# Designing a nanobody against beta-barrel assembly-enhancing protease

Target, from bacterial beta-barrel assembly-enhancing protease: MSESTRRQKLEQMLAQEPDDPFLQYALAIECAAQGDTPTALDWFEKLTREHPDYIPAYYQYGKLLLQLGHQREAEQVLQRGIREAHRAGELHAAEEMEALLTGLA

Starting nanobody, numbered sequentially like the target: QVQLVESGGGLVQAGGSLRLSCAASGFTLSTALTYWYRQAPGKEREWVAAISSSRGYTRYADSVKGRFTISRDNAKNTVYLQMNSLKPEDTAVYYCNVLALSSGGLLYEYWGQGTQVTVSA

Modelled complex:
Amino acid sequence: MSESTRRQKLEQMLAQEPDDPFLQYALAIECAAQGDTPTALDWFEKLTREHPDYIPAYYQYGKLLLQLGHQREAEQVLQRGIREAHRAGELHAAEEMEALLTGLA
Amino acid sequence: QVQLVESGGGLVQAGGSLRLSCAASGFTLSTALTYWYRQAPGKEREWVAAISSSRGYTRYADSVKGRFTISRDNAKNTVYLQMNSLKPEDTAVYYCNVLALSSGGLLYEYWGQGTQVTVSA
Repeated sequence: MSESTRRQKLEQMLAQEPDDPFLQYALAIECAAQGDTPTALDWFEKLTREHPDYIPAYYQYGKLLLQLGHQREAEQVLQRGIREAHRAGELHAAEEMEALLTGLA
Repeated sequence: QVQLVESGGGLVQAGGSLRLSCAASGFTLSTALTYWYRQAPGKEREWVAAISSSRGYTRYADSVKGRFTISRDNAKNTVYLQMNSLKPEDTAVYYCNVLALSSGGLLYEYWGQGTQVTVSA
């Protein structure tokens, strides 16, 4: 097999480790970058459901939802992320998500 | 600053062994997906081996299974490719390739400059 795309590399490894939160997160980010928004949202939803302590997911998931105009969903995701970040002692991550909720650019 | 530095290439007789290293700075390989690729003269770059992020799951191309072993030393932030039972067809430039997250949560792809492996008959 010749050189694989970034997305193909992530998908191939995720097939072997379907529960790995880094792989789920990276695939969501890559899908969003490629404009495959439905797939990105599905992976973010799964990631936050199965790995609620994976703090980086909430910021990016919420940000994508805001970009799509899904304000109610984005608020729910970001508020959950703030709670999880506080539980983990990740105060900077909580502040970043709070800033996103207030609409600061 | 992100750097990937490959080393360990060289000239070896068929049947011999080499260990390639890929040392990373500016990010942590234990939270990254690392590949080895190789490119022989006149051929397309091809995948050789991969090691996953946190659990260290490994995969190999059929042409190297049983002969090559990818591993990671998290304390040294280095991924290795142990190459045994080398054949002339393994002659190539070997590249380290890493998919990693920045501090901002964005995904980046990094390539090393490559290290030459030459296997003589």

Every structure and binding outcome described here is a computational prediction rather than a measurement.

## Y35F/G56Y/G104E

Y35F/G56Y/G104E is a poorer predicted binder than the starting nanobody, which remains the working design. Binder Tyr35 lies against target Lys9 and hydrogen-bonds to its backbone, a bond phenylalanine cannot make. The other replacements add bulk where glycines graze target Glu17 and Gln60. The mutant cannot be placed reliably, so the cause is uncertain.

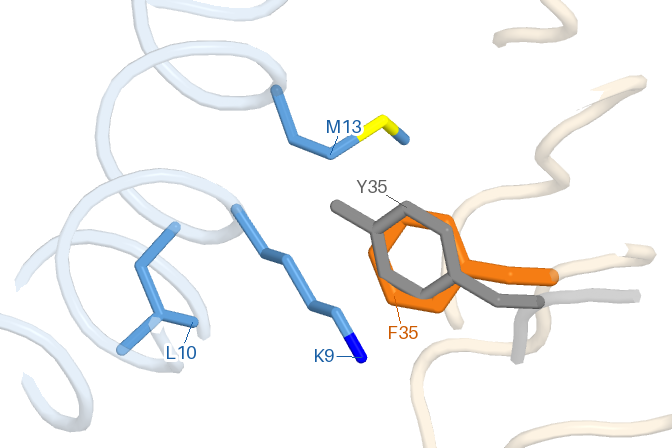
Y35F near target Lys9, Leu10 and Met13, with the old side chain gray, the new one orange and target residues blue. In every panel, a dashed line is a polar contact in that particular model; only those that persist from model to model count as bonds in the text.

## T31F/R59S/L99S

With T31F/R59S/L99S, predicted affinity decreases sharply. Binder Thr31 only skims target Phe22, but Arg59 rests on target Met13 and Gln16, and Leu99 on target Arg6, Lys9 and Leu10. Two small serines probably sacrifice that packing, although no dependable pose confirms it.

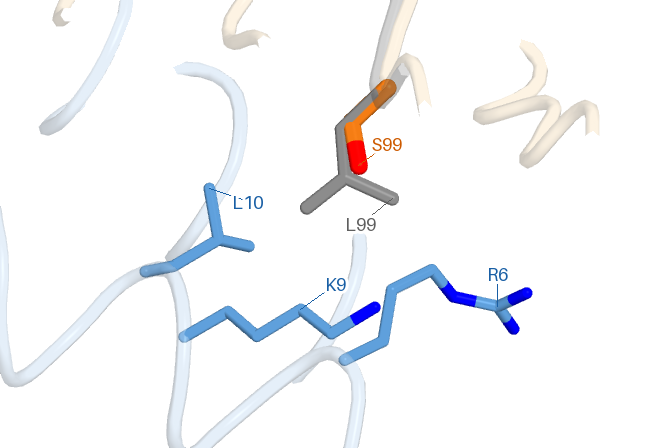
L99S laid onto the earlier pose, with target Arg6, Lys9 and Leu10.

## L33F/L99K

L33F/L99K has a strongly negative predicted effect. The first replacement enlarges a CDR1 residue touching target Met13, and the second brings a positive charge near target Arg6 and Lys9. Crowding and repulsion are both plausible, but the mutant's position is unresolved.

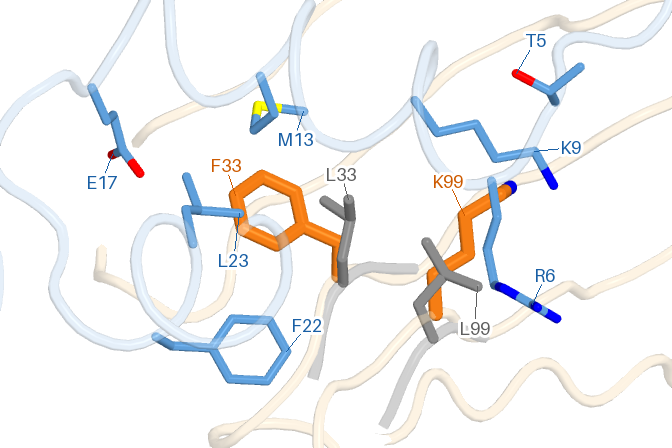
L33F/L99K laid onto the earlier pose, near target Arg6, Lys9 and Met13.

## T31L/S53G/G105E

The modelled interaction gets weaker with T31L/S53G/G105E. Binder Ser53 hydrogen-bonds to target Asp20 and touches Phe22, while the backbone of binder Gly105 bonds to target Tyr25. Losing the serine hydroxyl or constraining the glycine position could matter, but without a trustworthy pose neither can be separated from T31L.

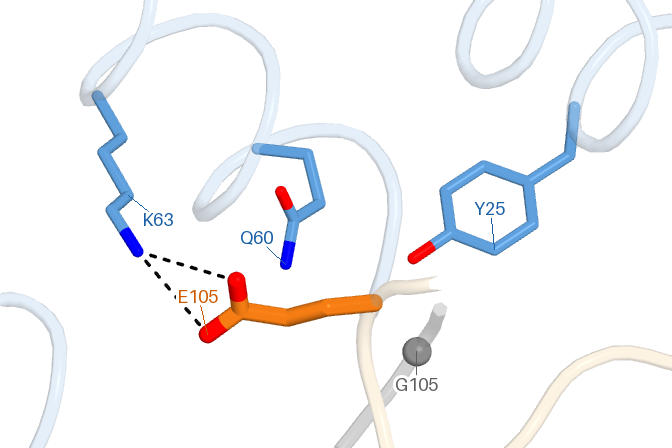
G105E with target Tyr25, Gln60 and Lys63.

## E109S

E109S alone makes a much poorer predicted binder. Glu109, in CDR3, forms salt bridges with target Arg6 and Lys9, and serine has neither its charge nor its reach. No clear pose emerges, suggesting that this charge pairing helps anchor the nanobody.

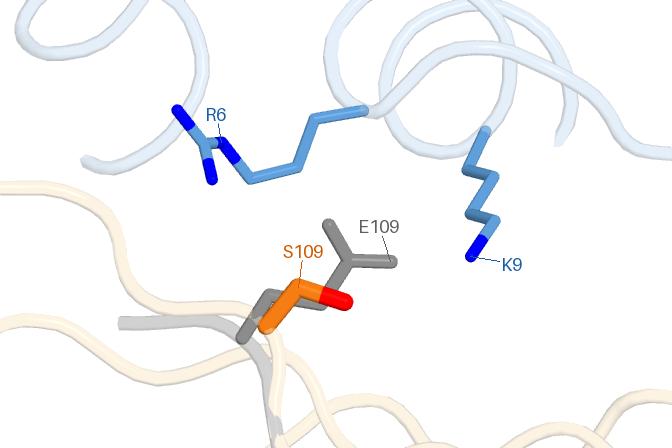
E109S laid onto the earlier pose, with target Arg6 and Lys9.

## L101W/E109Q

Predicted affinity also falls steeply with L101W/E109Q. Tryptophan enlarges a binder residue nestled against target Phe22 and Tyr25, while glutamine keeps the size of Glu109 but removes its charge. The outcome fits a need for an acid there, though the second replacement and an uncertain pose prevent a firm conclusion.

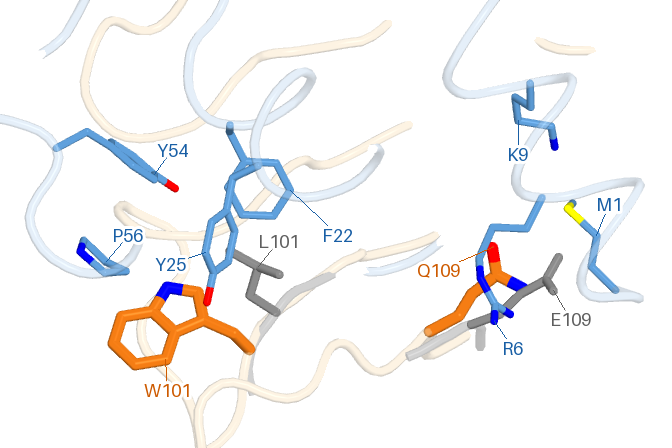
L101W/E109Q near target Arg6, Lys9, Phe22 and Tyr25.

## L33Y

For L33Y, the predicted effect is negative. Binder Leu33 contacts target Met13, whereas the tyrosine mutant has no reliable placement. Since phenylalanine here also appears in a poorer mutant, the site may accommodate leucine more readily than an aromatic ring.

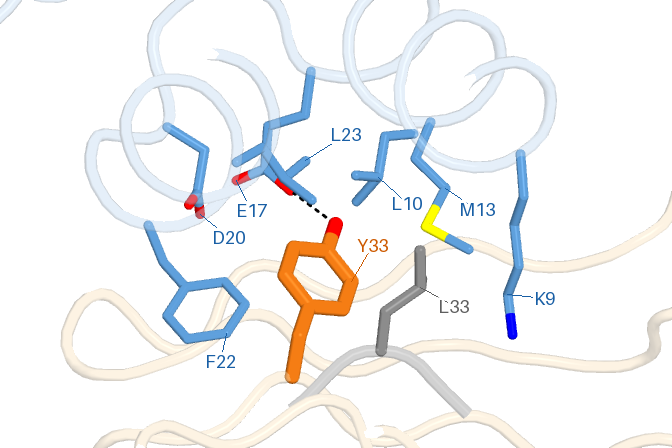
L33Y near target Met13, Asp20, Phe22 and Leu23.

## R59Y

R59Y leaves predicted affinity essentially unchanged. The new CDR2 tyrosine keeps arginine's contacts with target Met13 and Gln16 and adds packing and a hydrogen bond with Glu17. Binder Tyr35 gains target Met13, but binder Tyr37 and Tyr57 lose target Glu3 and Gln16, respectively. These changes may cancel, and the starting nanobody remains the working design.

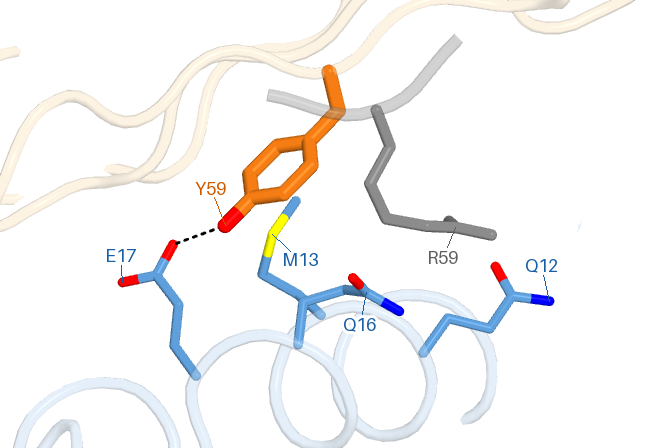
R59Y with target Gln12, Met13, Gln16 and Glu17.

## R59K/L99Y/L107W

The modelled interaction gets much stronger with R59K/L99Y/L107W, which becomes the working design. In CDR3, Leu107 touches only target Arg6 and Ala26. Trp107 also covers target Leu10, Phe22 and Glu30, hydrogen-bonds to Glu30 and bonds through its backbone to Arg6. Tryptophan's broad ring and polar NH seem well suited to this mixed surface.

Binder Tyr99 keeps target Lys9 but exchanges Arg6 and Leu10 for Met13 and Phe22. Binder Lys59 forms a salt bridge with target Glu17 and a hydrogen bond to the Gln16 backbone.

The pose shifts as well. Binder Thr31 reaches target Tyr54 and Pro56, while binder Leu33 leaves target Met13 and binder Tyr35 leaves target Lys9. This mutant alone cannot divide the credit among its replacements.

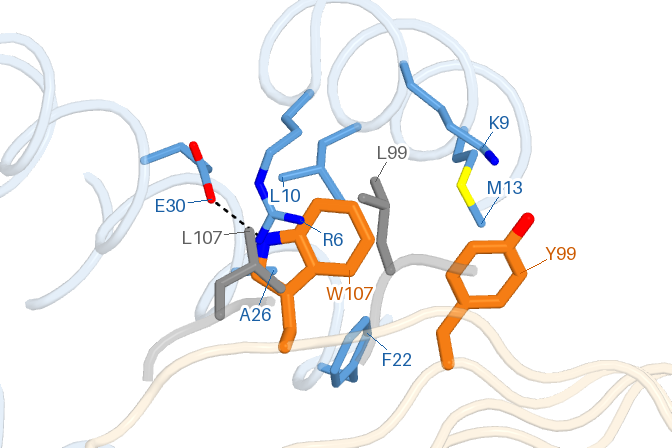
L107W and L99Y with target Arg6, Lys9, Leu10, Met13, Phe22, Ala26 and Glu30.

## S54P/L101A

S54P/L101A greatly decreases predicted affinity. In the working design, binder Ser54 touches target Pro21, and binder Leu101 fits against target Phe22, Tyr25 and Pro56. The mutant docks differently, with its Pro54 against target Pro56, Tyr59, Ala93 and Glu96 and its Ala101 at target Lys63. Either a stiffer CDR2 or lost hydrophobic bulk could be responsible.

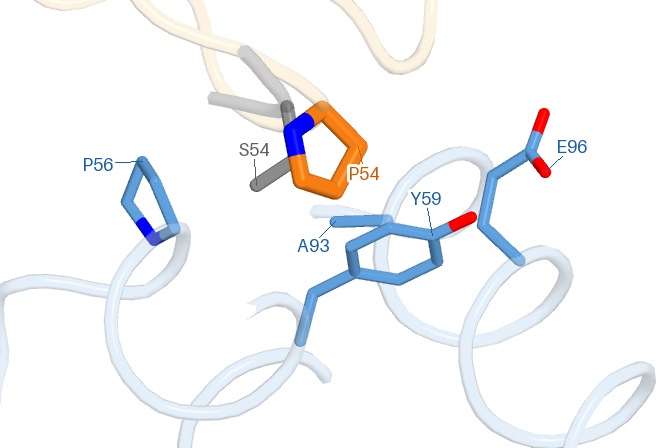
S54P with target Pro56, Tyr59, Ala93 and Glu96, the old binder laid onto the new pose.

## T31Y

T31Y is a better predicted binder and is carried forward. The CDR1 tyrosine retains threonine's backbone hydrogen bond to target Tyr54 and its packing with Tyr54 and Pro56. It also reaches target Ile55 and Glu90, hydrogen-bonding to the latter. A ring tipped with a hydroxyl appears to suit a hydrophobic patch bordered by an acid. Elsewhere, binder Tyr35 gains contact with target Glu17, while binder Lys59 loses its salt bridge to that residue.

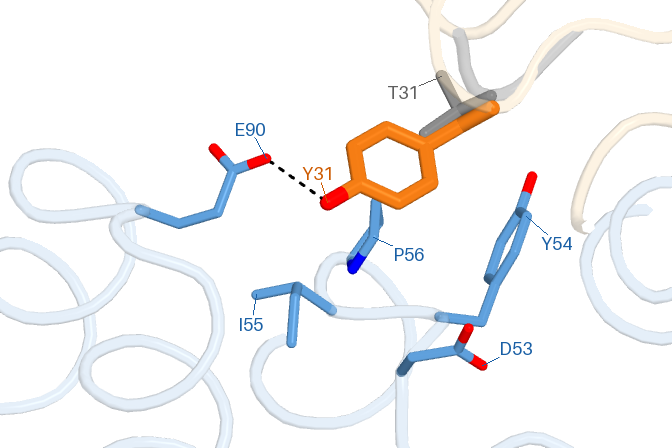
T31Y with target Asp53, Tyr54, Ile55, Pro56 and Glu90.

## S54G/S102G

Predicted affinity increases with S54G/S102G, and both replacements join the working design. Binder position 54 goes from resting on target Pro21 to brushing Asp20 and Pro21, and binder position 102 has no persistent contact in either form. The contacts do not explain the gain, though glycine may let the loops settle more easily.

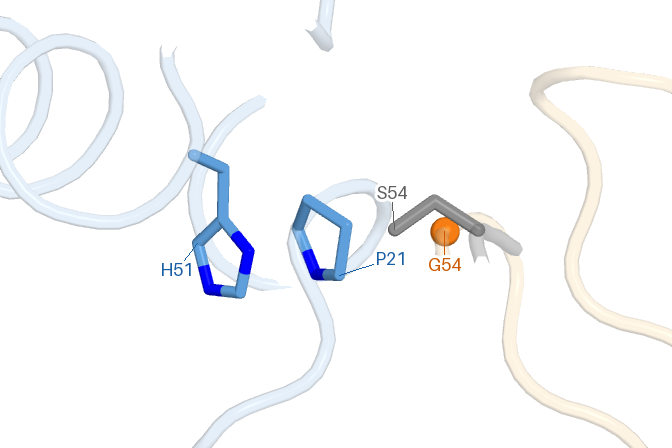
S54G with target Pro21 and His51.

## R55K/Y99I

R55K/Y99I makes the modelled interaction far weaker. Binder Arg55 forms a salt bridge with target Asp53, whereas lysine merely grazes target Asp19. Binder Tyr99 hydrogen-bonds to target Lys9 and spans Lys9, Met13 and Phe22, but isoleucine retains only Phe22. Binder Leu33, Tyr35 and Lys59 also lose contacts. Both replacements shorten a side chain, and either may loosen the interface.

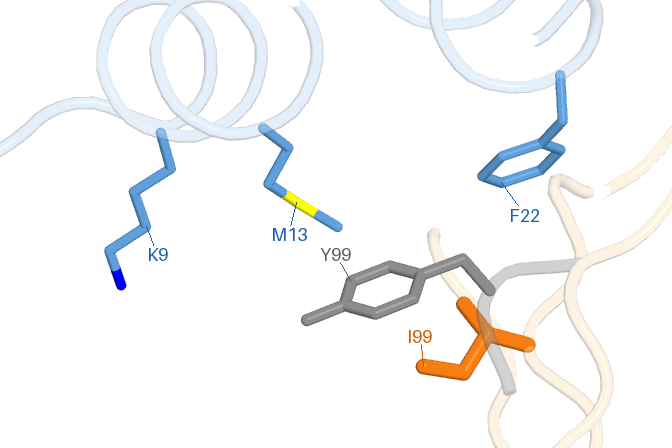
Y99I with target Lys9, Met13 and Phe22.

## S53Y/Y99M

The predicted effect of S53Y/Y99M is strongly negative. Binder Ser53 touches target Phe22 and hydrogen-bonds to its backbone and to Asp20, a close arrangement that probably leaves little room for a ring. The mutant adopts another pose, with its Tyr53 on target Pro56 and its Met99 on target Arg6. The original contacts at both positions disappear, so neither takes the blame alone.

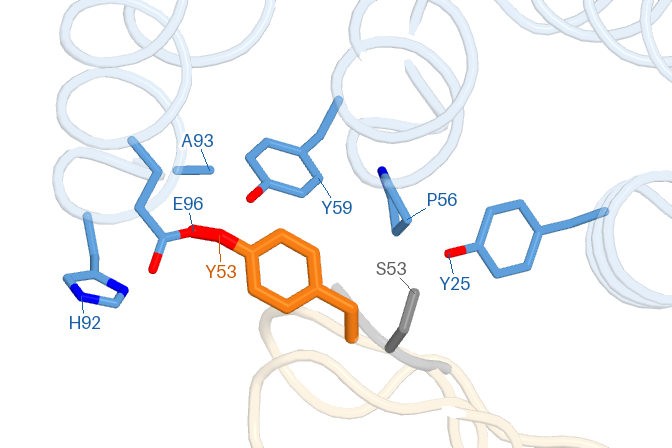
S53Y near target Tyr25, Pro56 and Tyr59, the old binder laid onto the new pose.

## G104I

G104I is a far poorer predicted binder. Binder Gly104 only skims target Gln60, and isoleucine makes no lasting contact. Although binder Lys59 regains its salt bridge with target Glu17, binder Gly105 loses its backbone hydrogen bond to target Tyr25. A branched side chain may prevent CDR3 from adopting a shape that glycine allows.

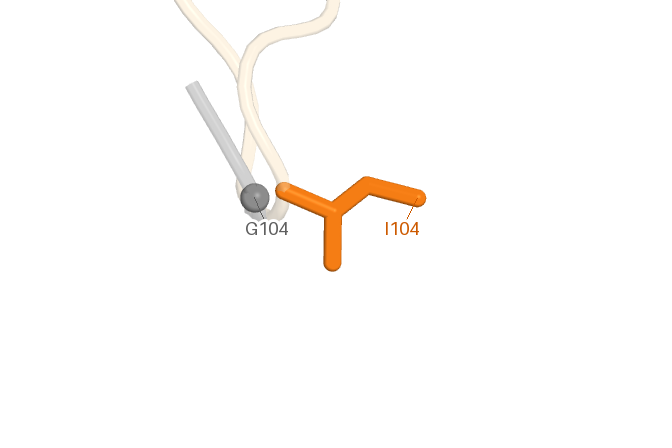
G104I, with no target residue close enough to be drawn.

## W107L

Restoring leucine with W107L sharply decreases predicted affinity. Leucine keeps target Arg6 and Phe22 but loses Leu10, Ala26, Glu30 and both hydrogen bonds. Binder Leu101 trades target Pro56 for Ala26, and binder Gly105 loses its bond to target Tyr25. This single replacement isolates the value of Trp107, which seems both to cover the target and to support the surrounding loop.

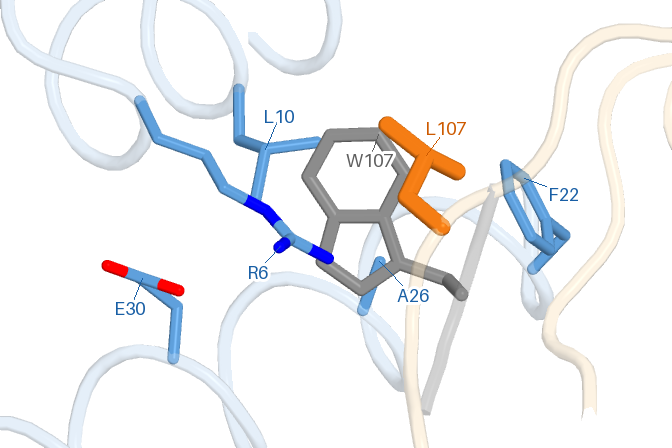
W107L with target Arg6, Leu10, Phe22, Ala26 and Glu30.

## What the predictions favor

The best design carries T31Y/S54G/R59K/L99Y/S102G/L107W. It is a far better predicted binder than the starting nanobody, and its interface is modelled with confidence.

Final sequence: QVQLVESGGGLVQAGGSLRLSCAASGFTLSYALTYWYRQAPGKEREWVAAISSGRGYTKYADSVKGRFTISRDNAKNTVYLQMNSLKPEDTAVYYCNVYALGSGGLWYEYWGQGTQVTVSA

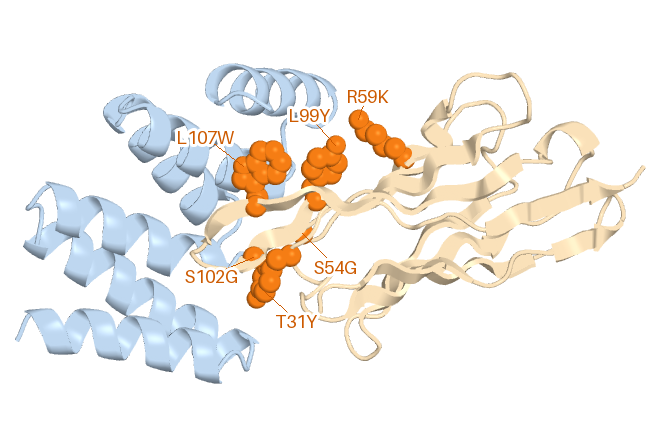
The final complex, with the target pale blue, the binder pale orange and side chains that differ from the start as orange spheres.

The predictions favor hydrophobic coverage around target Phe22, supplied by binder Leu33, Tyr99, Leu101 and Trp107, together with aromatic side chains that also hydrogen-bond. Single replacements support binder Trp107 beside target Glu30 and binder Tyr31 beside target Glu90. The case for binder Tyr99 beside target Lys9 rests on combined mutants.

Around this core, the models favor an acid at binder position 109 for target Lys9, a small hydroxyl at 53 for target Asp20, and arginine at 55 for target Asp53. Of these, only position 109 is tested alone. Binder position 59 appears more tolerant, accommodating arginine, tyrosine or lysine.

The predictions argue against shrinking Trp107, neutralizing Glu109 or putting an aromatic ring at binder position 33. They also favor keeping glycine at binder position 104, where added bulk gains no steady contact and may disturb CDR3.